Researcher: An arginine flanked by hydrophobic side chains marks this site on phospholipase A2 from Percomorphaceae.

The target sequence is: MHLTHSLLIVLLGLPALLGYRAVWQFRSMILCTVPDSWPALDYADYGCYCGFGGSGAPLDELDRCCQIHDQCYNDAMQHDECWPILDNPYTEIYSYHCDKASRTVTCLSDNNPCETFICECDRNAAMCFANAQYNPENVNVPSDRCK

The starting minibinder, 94 residues long, is: DDEELDRLRRALYAILQRALDEGSFESSRDAIEYTYDGARQRLSGAALFHVQFIYIDFVDNSDDPELVPRYAKLLKKAIGDIEADLARRRAAAQ

Modelled complex:
């Protein structure tokens, strides 16, 4: 009973635990490139692609950063070097470095090919966010704008 | 379970309205954490990633009273989006 219960907790909790760490690393990259941001308030409900889901034409350059990131994650799900169960963007833990002085992120060479691919998805998005104009009128847009 | 998710949604909306009325998440924080734990156990993939992204940010910044209306709006939107996605998945499965 105790061993079976512990195994169930591990099996049910592991993807969520890894997912928490994967989210934390992406958020950390955003804070590296845009240190004055609140990542969720600024980027989790912006345009048609920044946040949950995505459809239609991106509304501006920042929204296109998010569209590309969404596509990069979808490509990672199909990547030959990534195992579908635990080698996907929602559970993958990779190695990266933030240079705070230059506000840049580097994916480190000790990543395997899958970790490298997913790390580059997140790095490119975080760098893209730093270079894009932020348009407050594109926060929380109605979904009919994204058709 | 659809009924459980609807119960969580209604509870969250009431909790967020209390935070707006009080101008603070202080009395609502434990209830929000309980709701997040329920969502975390039922979600996976992109939906879970989205909710966790918001929650991690919320934990770091929700003490700032100037951000209360923004976090309340974002949390409400996130739950609505997740529920709409689950409804679409149920319809597609029938």
């Amino acid at each position: 009973m105790h061993l079976t219960h512990s195994l169930l907790i591990v099996l049910l909790g592991l993807p969520a635990l890894l997912g928490y760490r994967a989210v934390w690393q992406f958020r950390s990259m955003i804070l590296c490139t845009v240190p004055d941001s609140w990542p969720a308030l600024d980027y989790a409900d912006y345009g048609c692609y920044c946040g949950f889901g995505g459809s239609g034409a991106p509304l501006d350059e920042l929204d296109r950063c998010c569209q590309i990131h969404d596509q990069c994650y979808n490509d990672a799900m199909q990547h030959d070097e990534c195992w579908p169960i635990l080698d996907n963007p929602y559970t993958e833990i990779y190695s990266y470095h933030c240079d705070k002085a230059s506000r840049t992120v580097t994916c480190l060479s000790d990543n395997n090919p899958c970790e490298t691919f997913i790390c580059e998805c997140d790095r490119n998005a975080a760098m893209c966010f730093a270079n894009a104009q932020y348009n407050p009128e594109n926060v929380n847009v109605p979904s009919d704008r994204c058709k | 379970d659809d009924e459980e998710l609807d119960r969580l949604r209604r509870a969250l909306y009431a909790i967020l309205q209390r935070a707006l009325d009080e101008g603070s998440f202080e009395s609502s924080r434990d209830a929000i954490e309980y709701t997040y734990d329920g969502a975390r156990q039922r979600l996976s993939g992109a939906a879970l990633f989205h909710v966790q992204f918001i929650y991690i940010d919320f934990v770091d910044n929700s003490d700032d009273p100037e951000l209360v209306p923004r976090y309340a709006k974002l949390l409400k939107k996130a739950i609505g989006d997740i529920e709409a996605d689950l409804a679409r998945r149920r319809a597609a499965a029938q």

How do they meet?

Modeller: The structures, like every verdict on whether binding rises, falls or holds, are computed rather than measured. Binder helix 3 lies across target Val23, Phe26 and that arginine, Arg27. Helix 4 meets the target loops carrying Leu41, Asp45 and Phe52.

Researcher: Taking that binder as the current lead, what does Asp57→Glu in helix 3 do?

Modeller: Predicted binding is greatly reduced. Both acids form a salt bridge with target Arg27 and a hydrogen bond to the Ala40 backbone, and glutamate also reaches the Leu41 backbone. However, binder Phe49 loses target Tyr73 and binder Phe53 loses target Phe26, so the extra length may unsettle neighbouring packing in this sequence context.

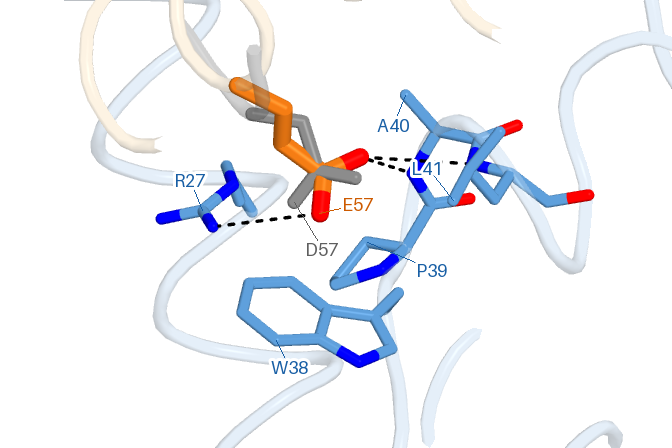
Asp57→Glu beside target Arg27, Ala40 and Leu41, with the old side chain gray, the new orange and target residues blue. Only one of the repeated predictions is pictured each time, with dashes for its possible hydrogen bonds; the text follows the consensus of the predictions, so the two can differ.

Researcher: What about Ile56→Asp and Asp57→Phe, with Arg70→His in helix 4?

Modeller: Predicted affinity is far lower, and no reliable binding arrangement emerges. Charge replaces a hydrophobic contact with target Tyr20, Val23 and Trp24, while target Arg27 and Asp42 each lose a salt-bridge partner. Any of these could contribute.

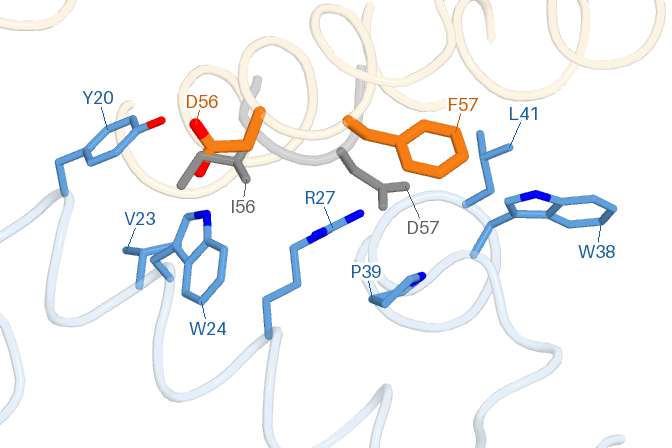
Asp57→Phe and Ile56→Asp, overlaid on the lead's pose near target Trp24 and Arg27.

Researcher: And Leu67→Tyr, Arg70→Ala and Leu74→Asn, all in helix 4?

Modeller: They sharply reduce predicted binding, leaving the binder's placement uncertain. All three original residues touch target Leu41, which a short alanine and a polar asparagine would probably cover less well.

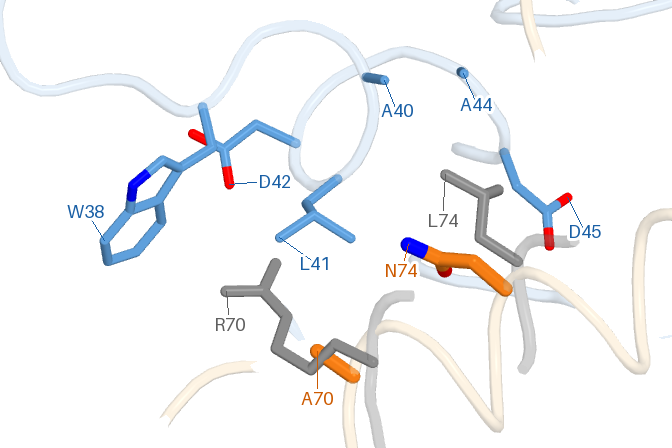
Leu74→Asn and Arg70→Ala, superimposed on the lead's pose around target Leu41 and Asp42.

Researcher: How does Tyr71→Phe fare in the same helix?

Modeller: Computed affinity is much lower. Either ring rests against target Leu41. Elsewhere, binder Lys73 loses its hydrogen bond to target Asn140 and binder Asp57 gains one to target Leu41, which hardly explains why removing a hydroxyl costs so much.

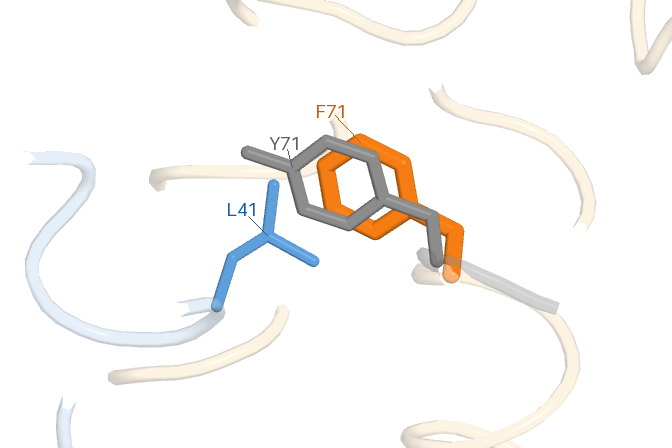
Tyr71→Phe next to target Leu41.

Researcher: What happens with Ala47→Leu in helix 3?

Modeller: Predicted binding is strongly reduced. Leucine still meets target Phe52, but the binder shifts, and its Arg70 loses polar links to target Leu41 and Asp42. The larger side chain may not fit the original arrangement.

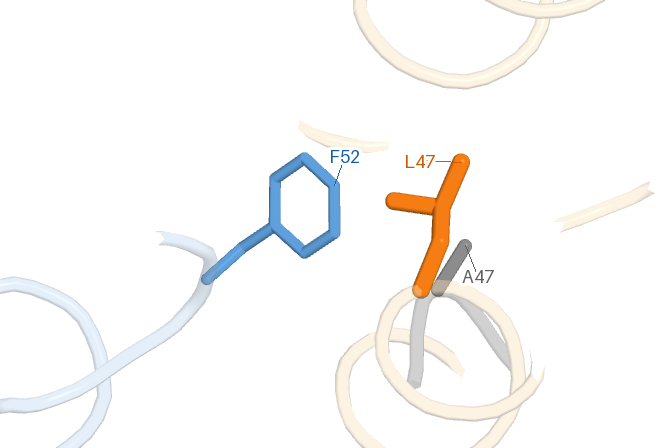
Ala47→Leu beside target Phe52.

Researcher: And Lys77→Arg in helix 4?

Modeller: Predicted binding is essentially unchanged. Either positive side chain pairs with target Asp45, and arginine's added hydrogen bond to the target Val141 backbone brings no evident benefit. Lysine stays.

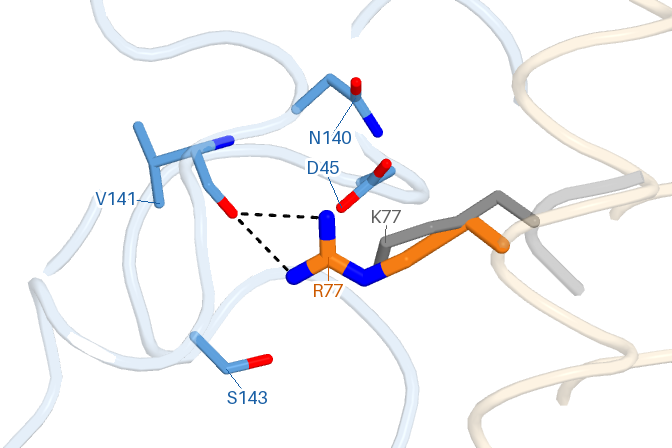
Lys77→Arg near target Asp45 and Val141.

Researcher: What does Arg70→Phe do alone?

Modeller: It leaves predicted affinity far lower, with no dependable pose. Arginine hydrogen-bonds to the target Leu41 backbone and pairs with Asp42. Phenylalanine can do neither, and its rigid ring may fit poorly there.

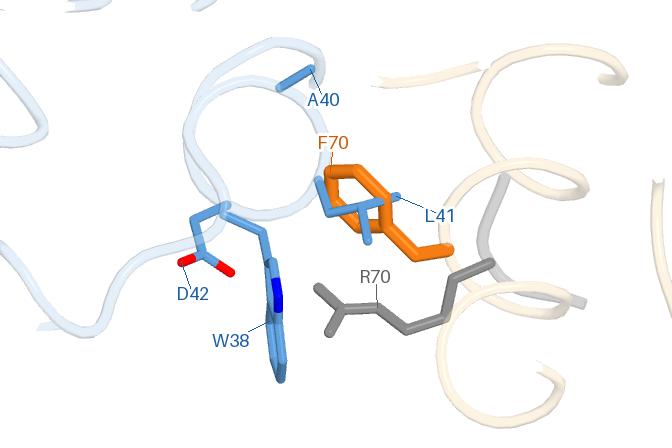
Arg70→Phe, placed on the lead's pose beside target Leu41 and Asp42.

Researcher: What about Arg89→Ala, toward the end of helix 4?

Modeller: Predicted binding is improved, making this variant the current lead. Neither residue consistently touches the target. Binder Asp60 gains packing against target Arg27, while binder Arg70 loses its hydrogen bond to target Leu41. The effect appears indirect, and these contacts do not settle its cause.

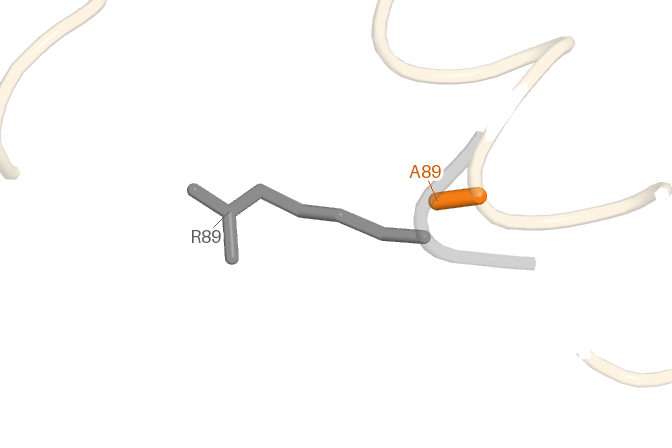
Arg89→Ala, with the old binder overlaid on the new pose and no target residue nearby.

Researcher: Carrying Ala89 forward, how do His50→Asn, Gln52→Glu and Asp57→Glu fare in helix 3?

Modeller: Modelled affinity is much lower. Asparagine keeps histidine's contact with target Phe52 but loses Ala44 and Gly51, and binder Phe53 loses target Ile30 and Ala44. The salt bridge from position 57 survives. Thinner packing may contribute, as may Glu52's charge beside target Val23.

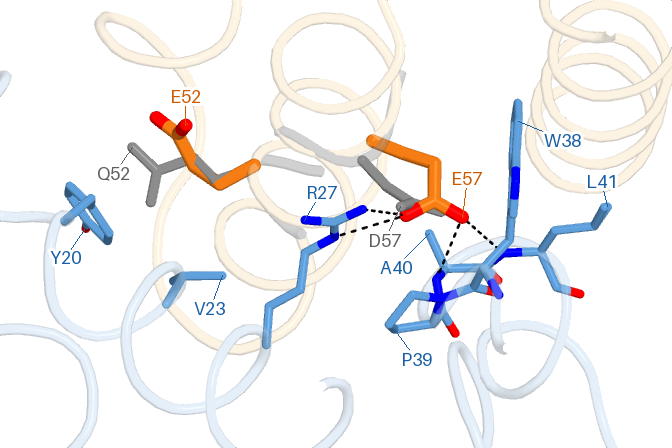
Asp57→Glu and Gln52→Glu with target Tyr20, Val23 and Arg27.

Researcher: And Ile56→Glu, Asn61→Asp and Leu74→Ile?

Modeller: Predicted binding is severely reduced, and the complex cannot be modelled with confidence. Asn61 only grazes the target, whereas Ile56 and Leu74 cover largely hydrophobic patches. Charge near target Val23 or altered branching near Leu41 could be responsible.

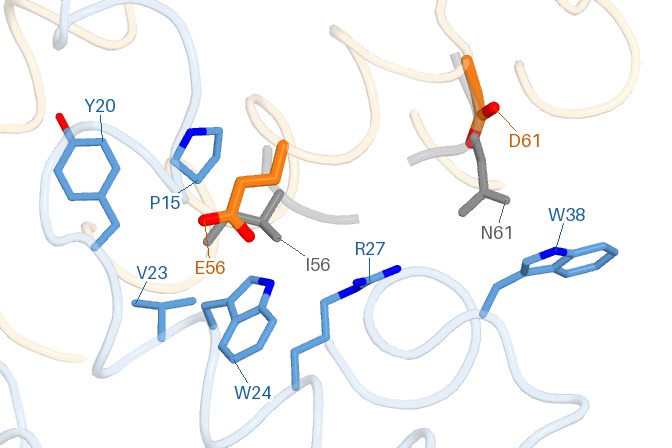
Ile56→Glu and Asn61→Asp, overlaid on the lead's pose near target Val23, Arg27 and Trp38.

Researcher: What follows from Phe49→Ile in helix 3?

Modeller: Far lower predicted affinity, without a trustworthy pose. The phenylalanine sits among target Val23, Phe26, Tyr73 and Tyr90. Isoleucine is also hydrophobic, so this aromatic pocket probably needs the ring's reach and flat shape.

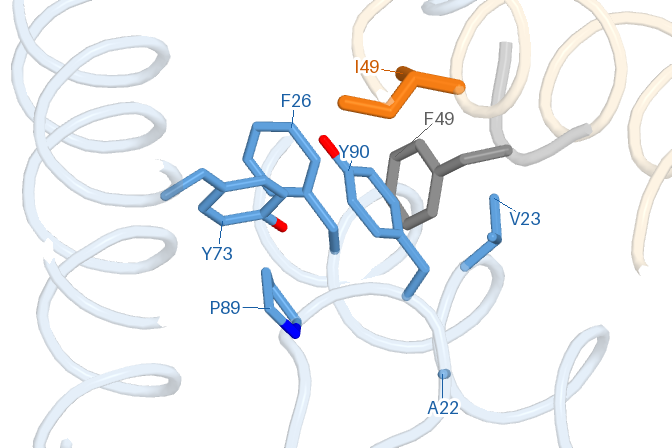
Phe49→Ile among target Val23, Phe26, Tyr73 and Tyr90.

Researcher: How about Ile54→Tyr, Ile56→Phe and Asp60→Trp along that helix?

Modeller: Together they greatly reduce predicted binding, and the docking becomes uncertain. Ile54 only brushes target Ala40 and Ala44, but Ile56 is already well surrounded and Asp60 pairs with target Arg27. The rings remove that charge and may crowd the interface.

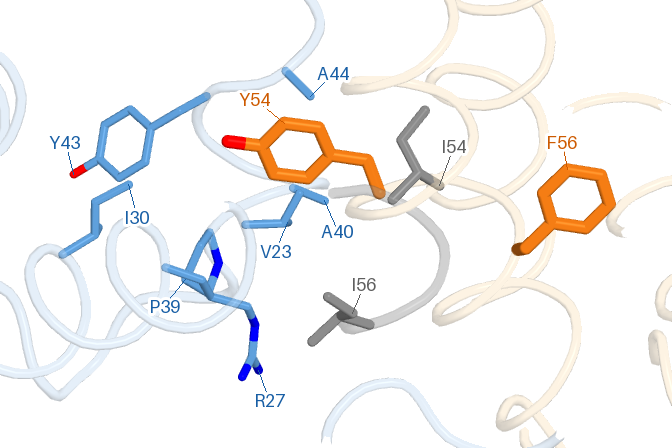
Ile56→Phe and Ile54→Tyr, superimposed on the lead's pose near target Val23, Arg27 and Ala44.

Researcher: And Arg40→Glu in helix 2, with Ile56→Leu and Asp57→Asn?

Modeller: Expected affinity is much lower. Leucine keeps isoleucine's partners, and Glu40 just reaches target Ala16. Asparagine hydrogen-bonds to target Arg27 but gives up the salt bridge and the bond to the target Ala40 backbone, a plausible cost that this variant does not isolate.

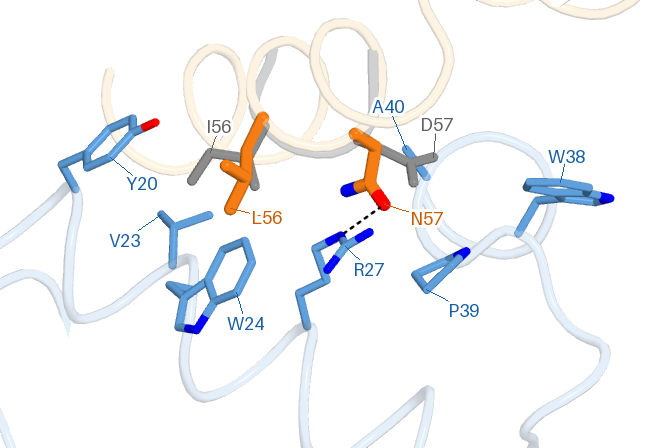
Ile56→Leu and Asp57→Asn beside target Trp24, Arg27 and Ala40.

Researcher: What of Ala39→Leu and Arg40→Glu in helix 2, with Asp57→Glu?

Modeller: Predicted affinity is higher, and all three substitutions enter the current lead. Position 39 still makes no steady contact, but Glu40, unlike the arginine, rests against target Ala16. Glu57 keeps the bridge to target Arg27 and adds Trp38 packing and a Leu41 backbone hydrogen bond, while binder Gln52 gains one to target Tyr20. Since Asp57→Glu alone fares badly in the starting design, its effect seems to depend on context, and no single substitution earns the credit.

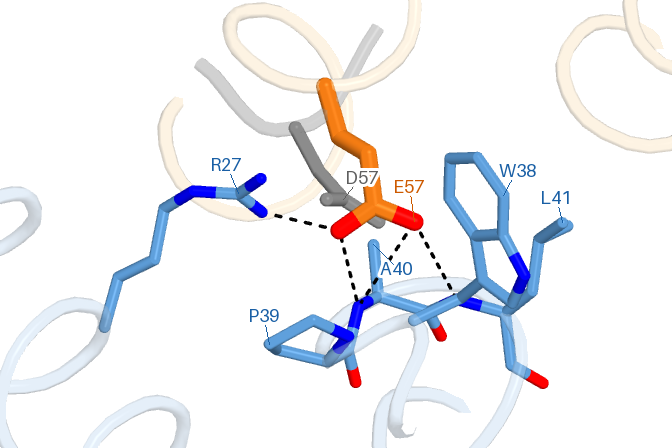
Asp57→Glu with target Arg27, Trp38, Ala40 and Leu41.

Researcher: On that lead, what does Thr35→Val in helix 2 do?

Modeller: It leaves predicted binding about the same, so threonine stays. Neither residue steadily engages the target, and contacts gained and lost elsewhere may balance.

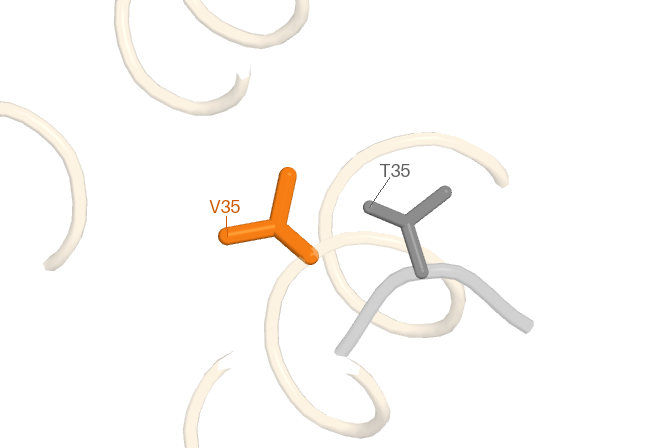
Thr35→Val, with no target residue close enough to show.

Researcher: And Leu48→Ile and Asp60→Val in helix 3, with Leu74→Glu?

Modeller: Computed binding is heavily reduced, with no credible placement. Leu48 and Asp60 make only glancing contacts in this lead, while Leu74 lies against target Ala40, Leu41 and Ala44. Burying a charge there is a likely penalty.

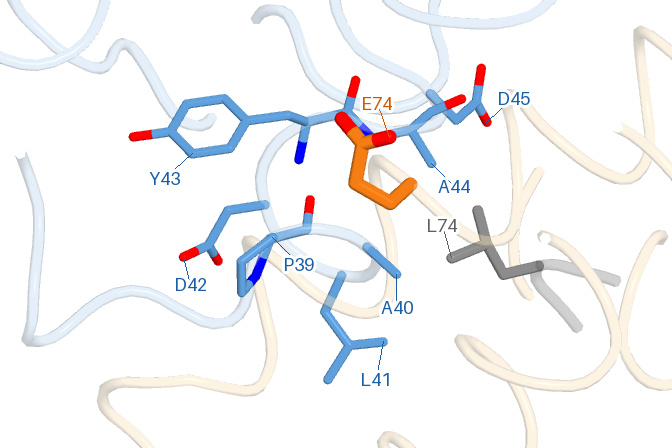
Leu74→Glu, placed on the lead's pose by target Ala40, Leu41 and Ala44.

Researcher: How do Gly45→Ala in a loop, Phe53→Tyr in helix 3 and Ile82→Val in helix 4 fare?

Modeller: Predicted affinity is far lower. Ala45 touches target Tyr90 more fully, and Val82 retains target Phe52. Tyr53 gains a hydrogen bond to the target Pro39 backbone but loses Arg27 contact, and the binder shifts. Accommodating the hydroxyl may cost more than the bond returns, though the other substitutions could contribute.

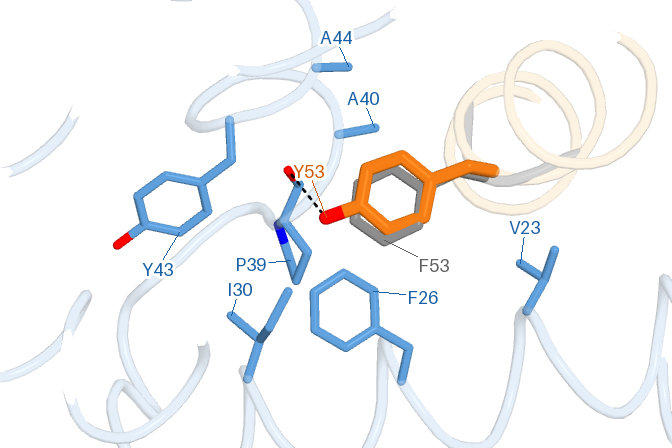
Phe53→Tyr among target Val23, Ile30 and Pro39.

Researcher: What about Phe53→Asp, Asn61→Asp and Leu74→Phe?

Modeller: Predicted binding is drastically reduced, and the pose is unresolved. Aspartate is probably a poor replacement for a ring enclosed by target Val23, Ile30 and Pro39. New charge beside target Trp38 and bulk against Leu41 may add to the cost.

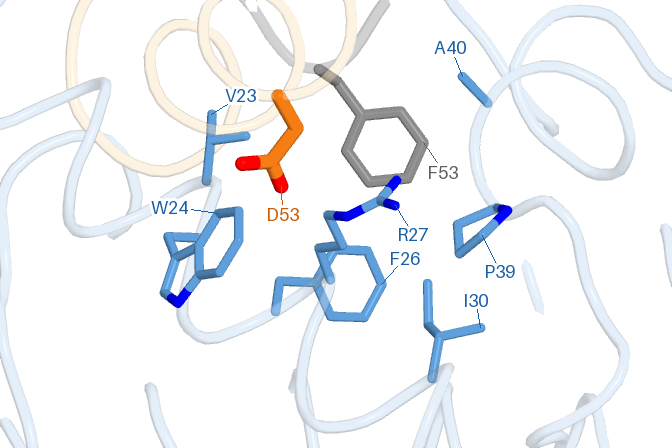
Phe53→Asp, overlaid on the lead's pose among target Val23, Ile30 and Pro39.

Researcher: Which design is best overall?

Modeller: The one carrying Ala39→Leu, Arg40→Glu, Asp57→Glu and Arg89→Ala, with much higher predicted affinity than the start.

Its sequence is: DDEELDRLRRALYAILQRALDEGSFESSRDAIEYTYDGLEQRLSGAALFHVQFIYIEFVDNSDDPELVPRYAKLLKKAIGDIEADLARARAAAQ

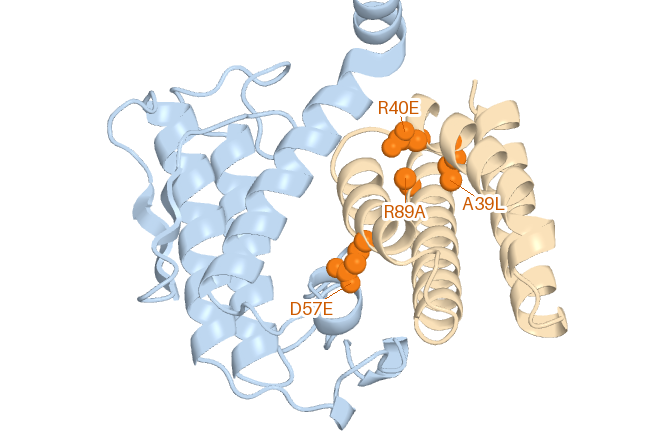
The final complex, with the target pale blue, the binder pale orange and side chains differing from the start as orange spheres.

Researcher: So what does this target want from a binder?

Modeller: The predictions favor a closely fitted hydrophobic face on helix 3: Phe49 in the aromatic pocket, Phe53 against target Ile30 and Pro39, and Ile56 against target Val23 and Trp24. They favor an acid at binder position 57 facing target Arg27, with glutamate preferred only alongside the binder's Leu39, Glu40 and Ala89. On helix 4, they support Leu74, Tyr71 and Arg70 around target Leu41, and either lysine or arginine at 77 opposite target Asp45.

Single substitutions argue against leucine at binder position 47, isoleucine at 49, and phenylalanine at 70 or 71. Combined substitutions suggest, less directly, avoiding a neutral residue at 57, extra rings along helix 3, and acids at the hydrophobic positions 53, 56 and 74.